Designing a nanobody against a NADAR domain-containing protein

The target, a NADAR domain-containing protein from Gammaproteobacteria (possibly one domain of it): MFEHDLTLEKAYHFARFDGDHLLSTASDHPILLEAQTWRTVEHYYQAHIAGSPKWVAAIVDAKSAKDAYAINKPWYRFHKKGWRSERRVLMTRALYTKVQMYPEVLQALMETEELMVIETSAYDHYWGIGRDQRGDNMLGKIWMDIRRKMTEKNSESQAPS

The starting binder, a 117-residue nanobody (VHH): QVQLQESGGGLVQPGGSLRLSCAASGSSFTVLFMGWYRQAPGKQREPVAISDGEGTTWYAEPVKGRFTISRDNAQNKVYLQMNSLKPEDTAVYYCWLGTEDSVFPSWGQGTQVTVSS

Structure prediction before any mutation:
Amino acid sequence: MFEHDLTLEKAYHFARFDGDHLLSTASDHPILLEAQTWRTVEHYYQAHIAGSPKWVAAIVDAKSAKDAYAINKPWYRFHKKGWRSERRVLMTRALYTKVQMYPEVLQALMETEELMVIETSAYDHYWGIGRDQRGDNMLGKIWMDIRRKMTEKNSESQAPS
Amino acid sequence: QVQLQESGGGLVQPGGSLRLSCAASGSSFTVLFMGWYRQAPGKQREPVAISDGEGTTWYAEPVKGRFTISRDNAQNKVYLQMNSLKPEDTAVYYCWLGTEDSVFPSWGQGTQVTVSS
């Protein structure tokens, strides 16, 4: 990332697996989606990229987001075919649902205002910024997209007639 | 533009039951999620039960098996049946509603539930 230190100093940071953070995928905010309850956003995401029904069942039963993630981590547990092209949509769907279900999550997101939102994973260069700060930061981008959509919707509903 | 009004709160002994009602009024709107939050004195407001438009429900662990959320789409009402009430359930209960038409949820004024002997 070529961004200067001032941009990073004013950025909003969160960690994917910080269960106490309202913007994490690991927080205790079950989502209602596809006619069932998913214990966390991470459970939903991991279940949908899993390569077999056996692993899906194990993920659904996992006690934490970190445990759900761990089930798909070994290289020999192949993911669903085409998972890389679907992962952004799957994560966006889950996070948007979380925002719709939990007013405190929506409030936390809107309080980030105009800040760059950064997921601080050291080793995940797709979802996070990475140790070298050159990752895609896709979780942050998804949050900023949701924030922008909500800001636009709010401006339209408050416009004078 | 949606207005919510709760009713059904009150004083009840431990082990008793109450049924909270929430009536939604206003212009035409499309409901995405609805539910109940509660706030005890000195504590943060917390979710109790949430329902989507398809009938899927979620309950917080302290109330599972004791509380039941339901809705009457024809009358635009949502209910919370609260059974086996405990002193720990004492709080102001807020109905809330998320719609396609608004960014922020609508909240009711709250109804007091007090469980004491």
């Amino acid at each position: 990332m070529f961004e200067h230190d001032l941009t990073l100093e004013k950025a909003y940071h969160f960690a994917r697996f910080d269960g106490d953070h309202l913007l994490s995928t690991a927080s205790d905010h079950p989502i209602l989606l596809e006619a069932q309850t998913w214990r966390t956003v991470e459970h939903y995401y991991q279940a949908h990229i899993a390569g077999s029904p056996k692993w899906v069942a194990a993920i659904v039963d996992a006690k934490s987001a970190k445990d759900a993630y761990a089930i798909n981590k070994p290289w020999y547990r192949f993911h669903k075919k085409g998972w890389r092209s679907e992962r952004r949509v799957l994560m966006t769907r889950a996070l948007y649902t979380k925002v719709q279900m939990y007013p405190e999550v929506l409030q936390a997101l809107m309080e980030t205002e105009e800040l760059m939102v950064i997921e601080t994973s050291a080793y995940d260069h797709y979802w996070g910024i990475g140790r070298d700060q050159r990752g895609d930061n896709m979780l942050g981008k998804i949050w900023m997209d949701i924030r922008r959509k909500m800001t636009e919707k709010n401006s339209e509903s408050q416009a004078p007639s | 533009q949606v207005q919510l009004q709760e009713s059904g709160g009150g004083l009840v002994q431990p082990g008793g039951s109450l049924r909270l009602s929430c009536a939604a009024s206003g212009s035409s709107f499309t409901v995405l999620f609805m539910g109940w939050y509660r706030q005890a004195p000195g504590k943060q407001r917390e979710p109790v039960a949430i329902s989507d438009g398809e009938g899927t429900t979620w309950y917080a662990e302290p109330v599972k098996g004791r509380f039941t959320i339901s809705r009457d789409n024809a009358q635009n009402k949502v209910y919370l049946q609260m059974n086996s009430l405990k002193p720990e359930d004492t709080a102001v209960y807020y109905c809330w509603l998320g719609t396609e038409d608004s960014v922020f949820p609508s909240w009711g004024q709250g109804t007091q539930v007090t469980v004491s002997s």

The site combined a strand-and-loop patch around target P30, L32 and Q36, a mostly helical stretch from Q100 onward, and a helical patch at M150, K153 and N154. The binder's CDR2 loop covered the first, its CDR1 and framework met the second, and its CDR3 spanned the second and third. Numbering is sequential along each chain and follows no antibody scheme. All structures and outcomes were computed, and none was measured by experiment.

Round 1. The substitution F104W enlarged a CDR3 ring that lay against target L106 and N154. For the binder carrying it, predicted association was strongly favored over the starting design, and W104 was kept. The tryptophan retained target L106 and traded N154 for Q107 and M110. Its broader ring probably covered more of the helix, at least in this version of the binder.

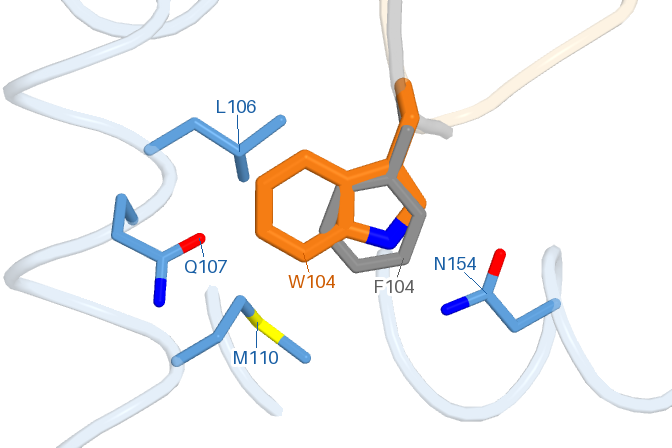
F104W, with the old side chain in gray, the new one in orange, and target L106, Q107, M110 and N154 in blue. In every panel, a dashed line is a polar contact in that particular model; the discussion ignores those that don't recur across predictions.

Round 2. G98K replaced a CDR3 glycine that had no lasting contact with the target. The substitution raised predicted affinity and was carried forward. K98 rested against target Q100, while binder T57 gained a backbone hydrogen bond to target T37 and binder V103 lost target L106. The gains apparently outweighed the cost of placing a positive charge near target K153.

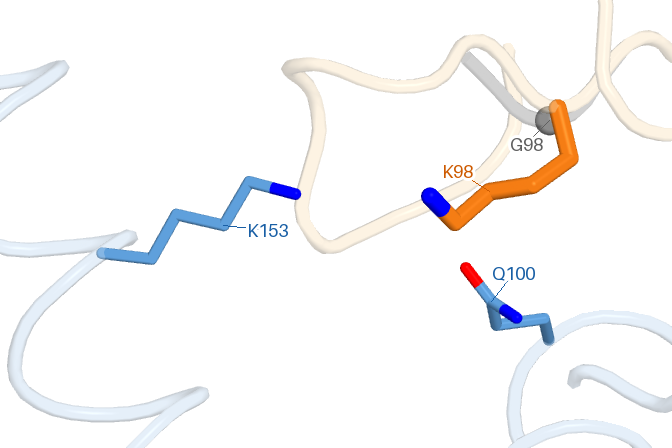
G98K beside target Q100 and K153.

Round 3. S102L changed a CDR3 serine whose backbone hydrogen-bonded to target K153. With leucine, modelled binding held steady, and S102 stayed. L102 only grazed K153, suggesting that the bond mattered little and that the larger side chain found nothing to bury itself against.

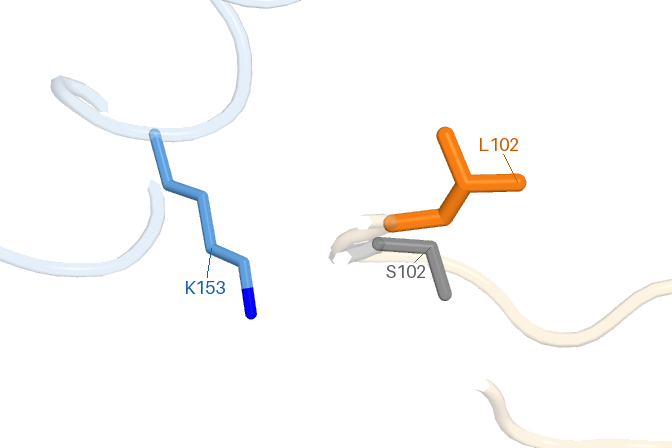
S102L beside target K153.

Round 4. D52L and T57P came together in CDR2, where D52 skimmed target L32 and the T57 backbone bonded to target T37. The variant was predicted to bind far more loosely than the best design so far and was dropped. L52 settled against target L32, but the T37 bond disappeared. Binder T56 also lost target Q36, and binder Y37 switched its hydrogen bond from target E104 to the M101 backbone. Proline restricts the backbone and lacks an amide hydrogen, so it may have disturbed CDR2, although neither substitution was tested alone.

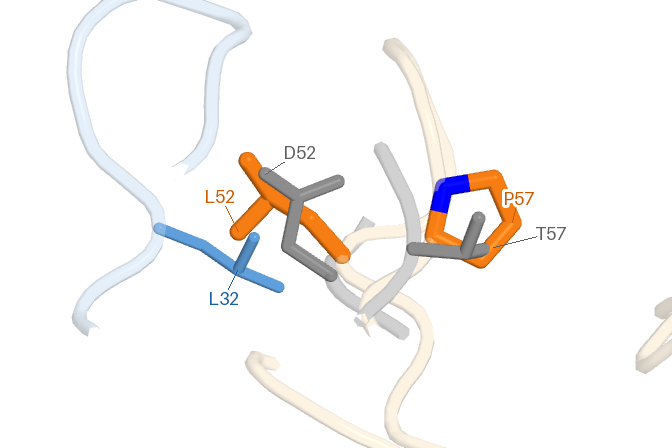
D52L and T57P with target L32.

Round 5. F33L removed a CDR1 ring that sat against target Q100 and M101. In the model, this variant seemed to bind less strongly than the best design so far, so F33 remained. L33 reached the same residues, and binder W58 added target L32. A smaller, branched side chain probably covered this surface less fully than a flat ring.

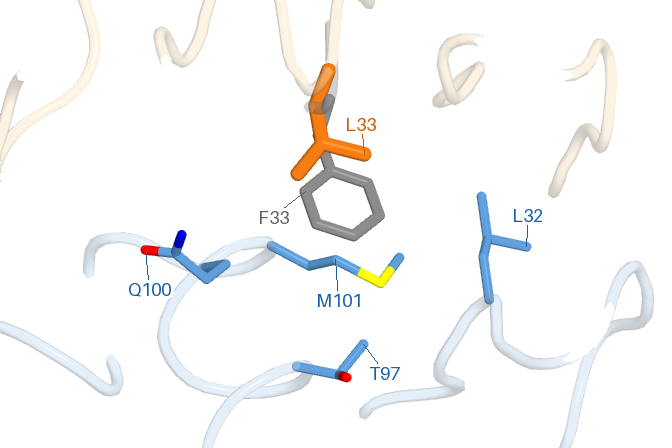
F33L among target L32, T97, Q100 and M101.

Round 6. F33H put a different ring at the same contact with target Q100 and M101. Computed association was disfavored relative to the best design so far, and the substitution was discarded. Both partners persisted, and binder W58 again picked up target L32. Histidine is smaller and more polar than phenylalanine, which may have suited the methionine poorly.

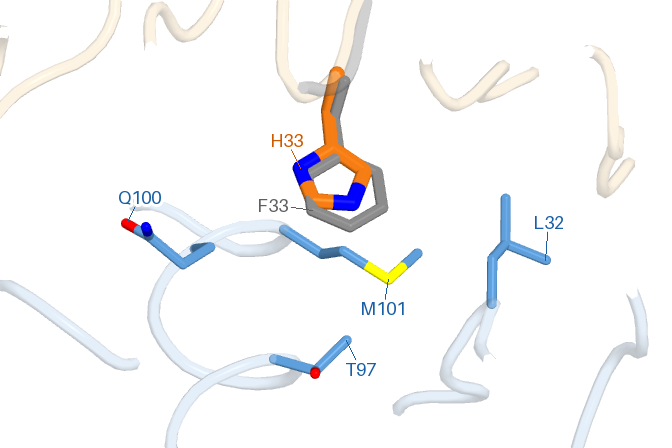
F33H among target L32, T97, Q100 and M101.

Round 7. V103L lengthened a CDR3 side chain nestled against target M150, K153 and N154. This lowered predicted affinity, and valine was retained. L103 gained target L106 but gave up K153. Since both side chains are hydrophobic, the likely difference was shape, with compact valine fitting more closely.

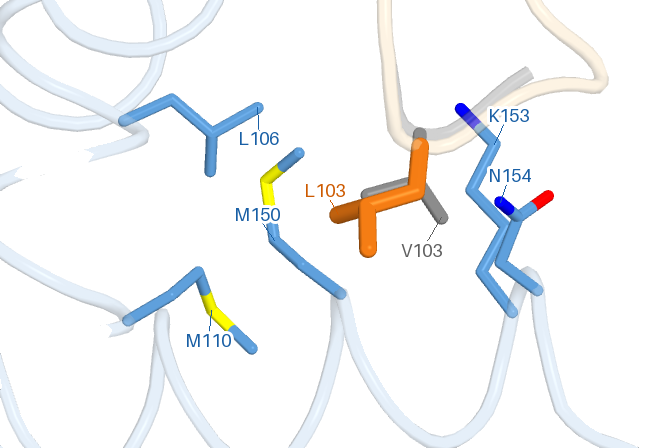
V103L with target L106, M110, M150, K153 and N154.

Round 8. W58V trimmed a CDR2 residue touching target P30 and T37, while P105A changed a CDR3 residue touching target P103. With the pair, predicted binding improved, and both were carried forward. V58 lay against target P30 and L32, binder F33 also reached that leucine, and A105 scarcely met P103. Less bulk may have allowed a closer fit around target L32, or losing proline may have relaxed CDR3; the credit could not be divided.

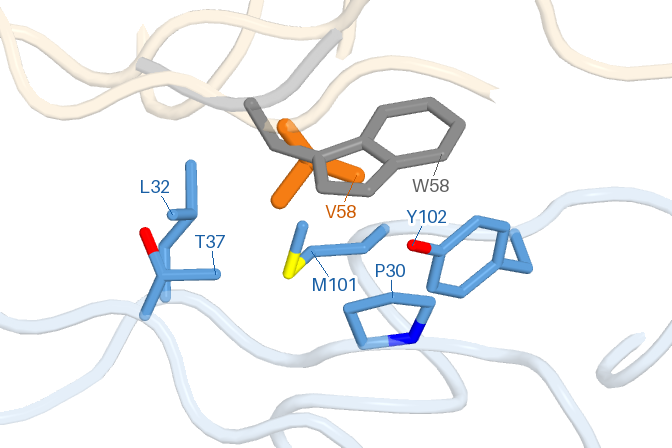
W58V with target P30, L32, T37, M101 and Y102.

Round 9. F33Y added a hydroxyl to the ring that now contacted target L32, Q100 and M101. The binder was predicted to be on par with the best design so far, which kept F33. Y33 held Q100 and M101 but lost L32. Set beside leucine and histidine, this suggested that a six-membered aromatic ring was the useful feature.

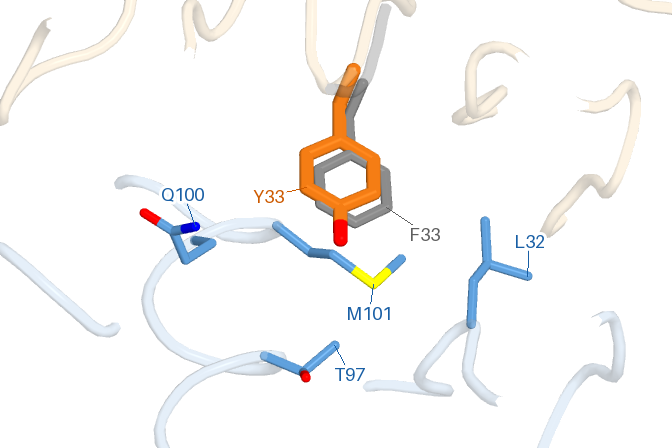
F33Y among target L32, T97, Q100 and M101.

Round 10. V58I and V103T altered the valine against target P30 and L32 and the one against target M150, K153 and N154. The modelled variant appeared to bind less strongly than the best design so far and was set aside. I58 added target T37, while T103 lost K153 but touched M150 and N154 and hydrogen-bonded to their backbone. Burying a hydroxyl costs its interactions with water, which the new bonds may not have repaid, though I58 could also have been responsible.

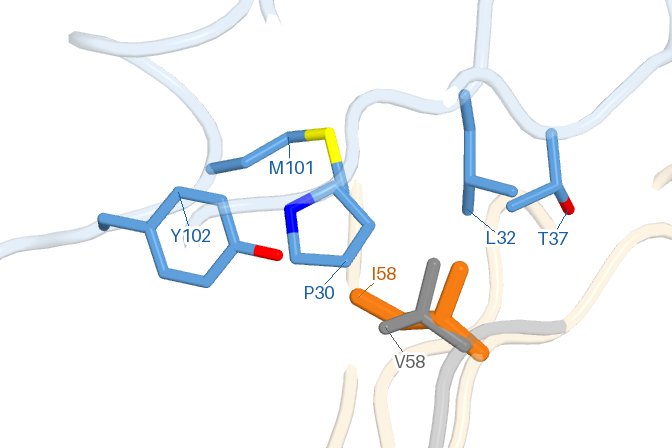
V58I with target P30, L32, T37, M101 and Y102.

Round 11. S51N replaced a CDR2 serine that only brushed target L32. For this binder, computed association matched the best design so far, and S51 stayed. N51 was just as peripheral, which probably explained the tolerance. A backbone hydrogen bond from binder S102 to target K153 appeared without evident benefit.

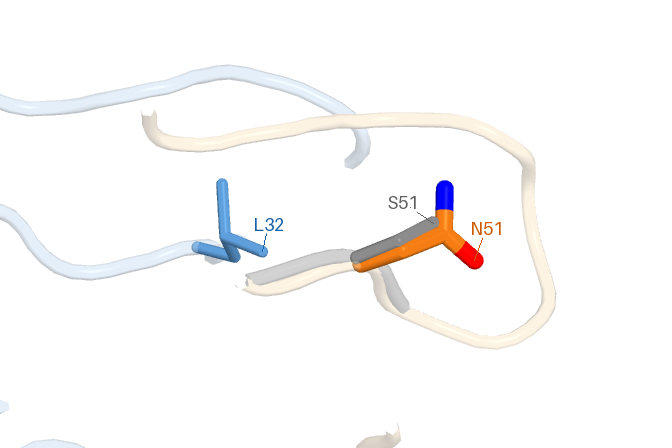
S51N beside target L32.

Round 12. W104S removed the large ring lying across target L106, Q107 and M110. The substitution reduced predicted affinity and was not kept. S104 made only glancing contact with L106, so a small polar residue presumably left this hydrophobic surface uncovered.

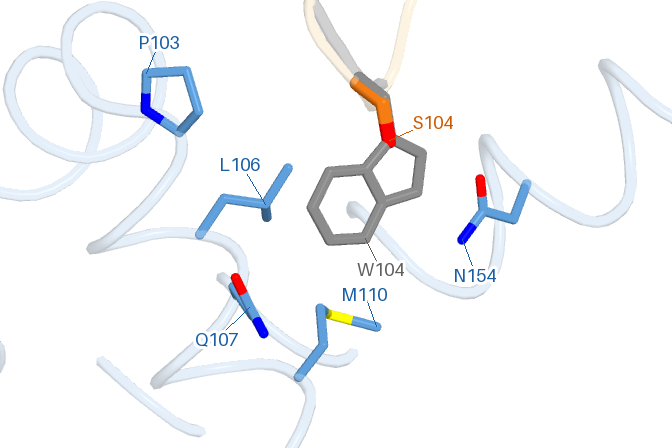
W104S with target P103, L106, Q107, M110 and N154.

Round 13. W104F restored the original residue in place of the tryptophan on target L106, Q107 and M110. With it, modelled binding was about the same, and W104 remained. F104 contacted only L106, while binder S102 gained a backbone hydrogen bond to target K153. The contacts did not explain why reversing the large gain of round 1 cost so little. The intervening substitutions may have made ring size less important.

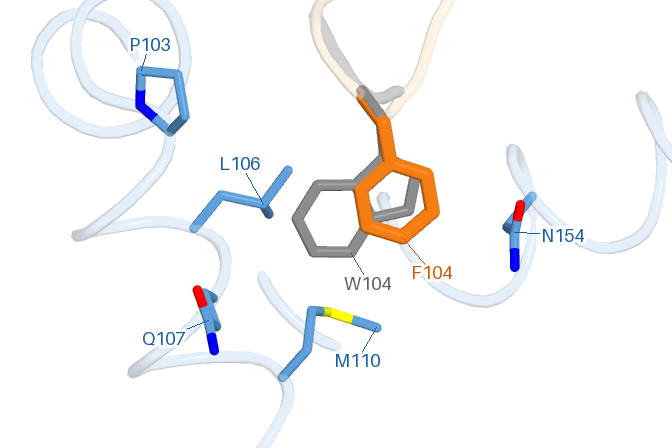
W104F with target P103, L106, Q107, M110 and N154.

Round 14. T57N changed the CDR2 residue whose backbone bonded to target T37. The variant was expected to bind about as tightly as the best design so far, so T57 stayed. N57 preserved the bond, consistent with an interaction that needed the main chain more than a particular side chain.

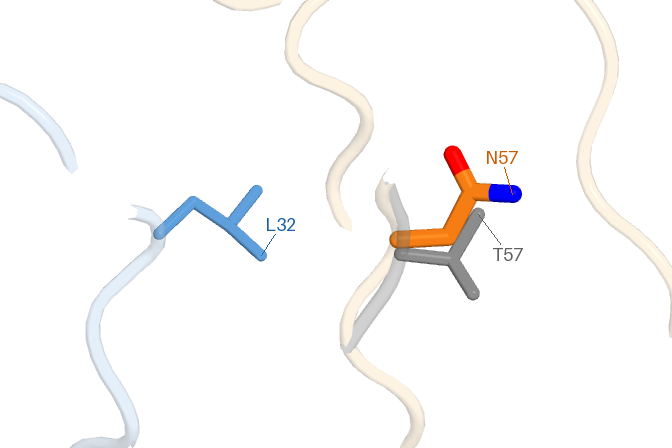
T57N with target L32.

Round 15. F33Y was paired with D52N; F33 had touched target L32, Q100 and M101, and D52 by now leaned on target L32. The pair seemed, in the prediction, to bind about as strongly as the best design so far and was not adopted. Y33 again lost L32, N52 kept it, and binder K98 lost target Q100. As F33Y alone had been neutral, the charge of D52 was probably dispensable.

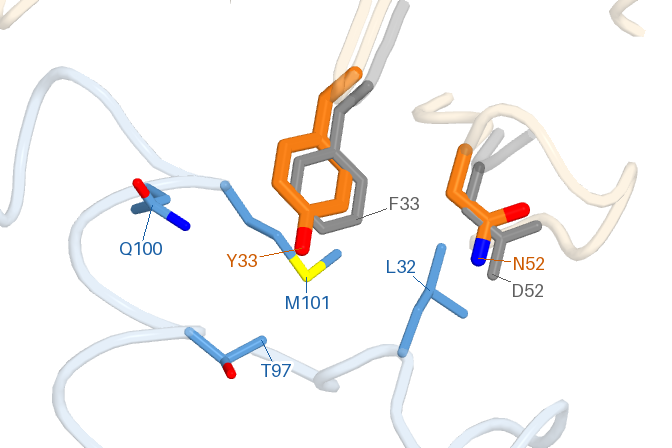
F33Y and D52N with target L32, T97, Q100 and M101.

Round 16. T56V changed a CDR2 residue against target L32 and Q36, and K98Y replaced the lysine against target Q100 and near K153. For the binder carrying both, predicted association was strongly disfavored relative to the best design so far, and both were rejected. The variant could not be placed reliably on the target, so its contacts were unknown. Losing the threonine hydroxyl or adding a bulky ring might each have been to blame.

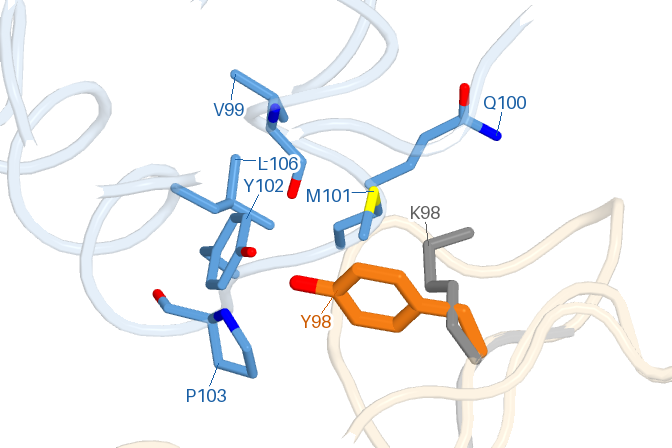
K98Y, laid onto the earlier design's pose, with target V99, Q100, M101, Y102, P103 and L106.

Round 17. L32H changed the binder's own L32, a CDR1 residue grazing target Q100, and W96F shrank a CDR3 ring on target M101. Together they left predicted affinity essentially unchanged, and neither was kept. H32 had no persistent target contact, and F96 only skimmed target M101 and P103. Binder F33 and I50 may have covered M101 well enough already.

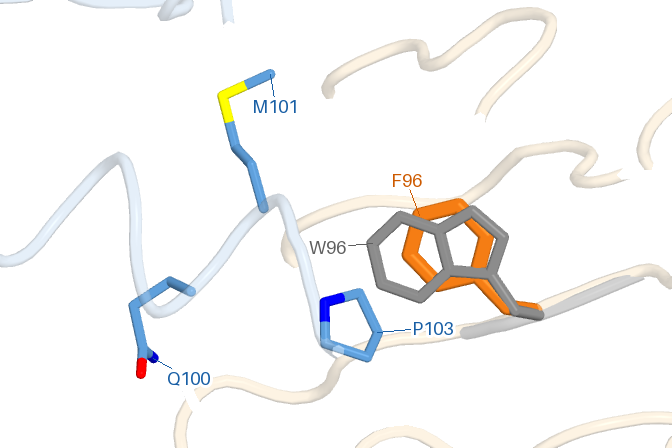
W96F with target Q100, M101 and P103.

Round 18. T57K and S102E introduced charges where T57 had bonded through its backbone to target T37 and S102 had lightly touched target K153. With both, computed binding held steady, and the best design so far stood. K57 kept the backbone bond, and binder V58 added contact with T37. E102 hardly reached K153, so the opposite charges apparently formed no useful salt bridge.

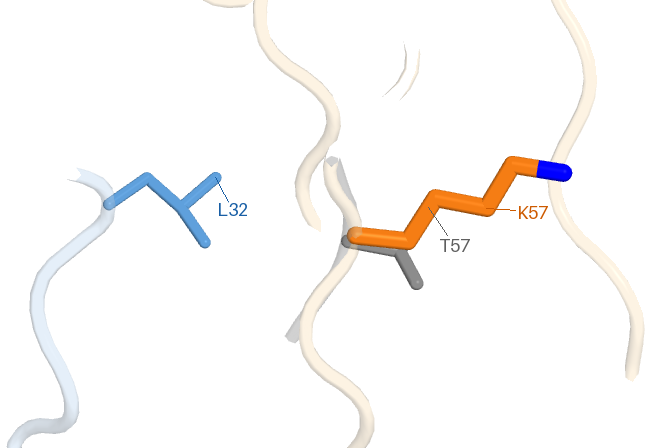
T57K with target L32.

The best design overall carried W58V, G98K, F104W and P105A. It was predicted to bind far better than the starting design, with a confidently modelled interface.

Its sequence: QVQLQESGGGLVQPGGSLRLSCAASGSSFTVLFMGWYRQAPGKQREPVAISDGEGTTVYAEPVKGRFTISRDNAQNKVYLQMNSLKPEDTAVYYCWLKTEDSVWASWGQGTQVTVSS

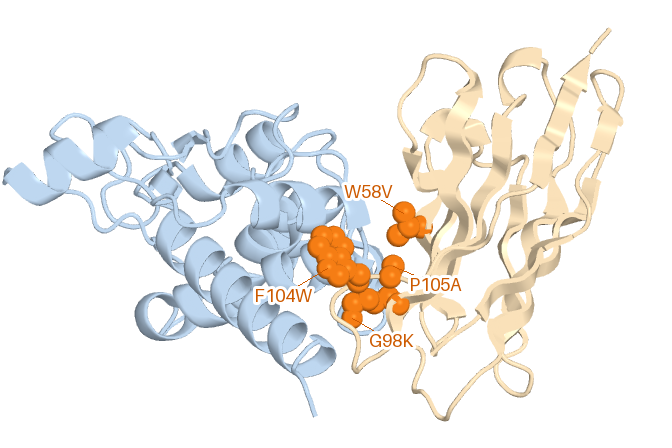
The whole final complex, with the target in pale blue, the binder in pale orange, and side chains that differ from the start as orange spheres.

The predictions favored a binder that covered this target's hydrophobic patches with side chains of matching shape. Binder position 33 did best with phenylalanine or tyrosine over target Q100 and M101. Position 104 called for an aromatic ring on target L106, with tryptophan far ahead at first and phenylalanine comparable later. Position 103 favored compact valine against target M150, K153 and N154, and lysine at 98 improved on glycine beside target Q100. Valine at 58, against target P30 and L32, was favored together with alanine at 105.

Around these contacts, the best design held hydrogen bonds from binder Y37 to target E104, from the T57 backbone to target T37, and from the E100 and D101 backbones to target K153. Binder positions 51 and 102 tolerated change without gain, and 57 accepted asparagine or lysine. The predictions argued against leucine or histidine at 33, leucine at 103, serine at 104 and the pair V58I with V103T. They weighed most heavily against D52L with T57P and against T56V with K98Y.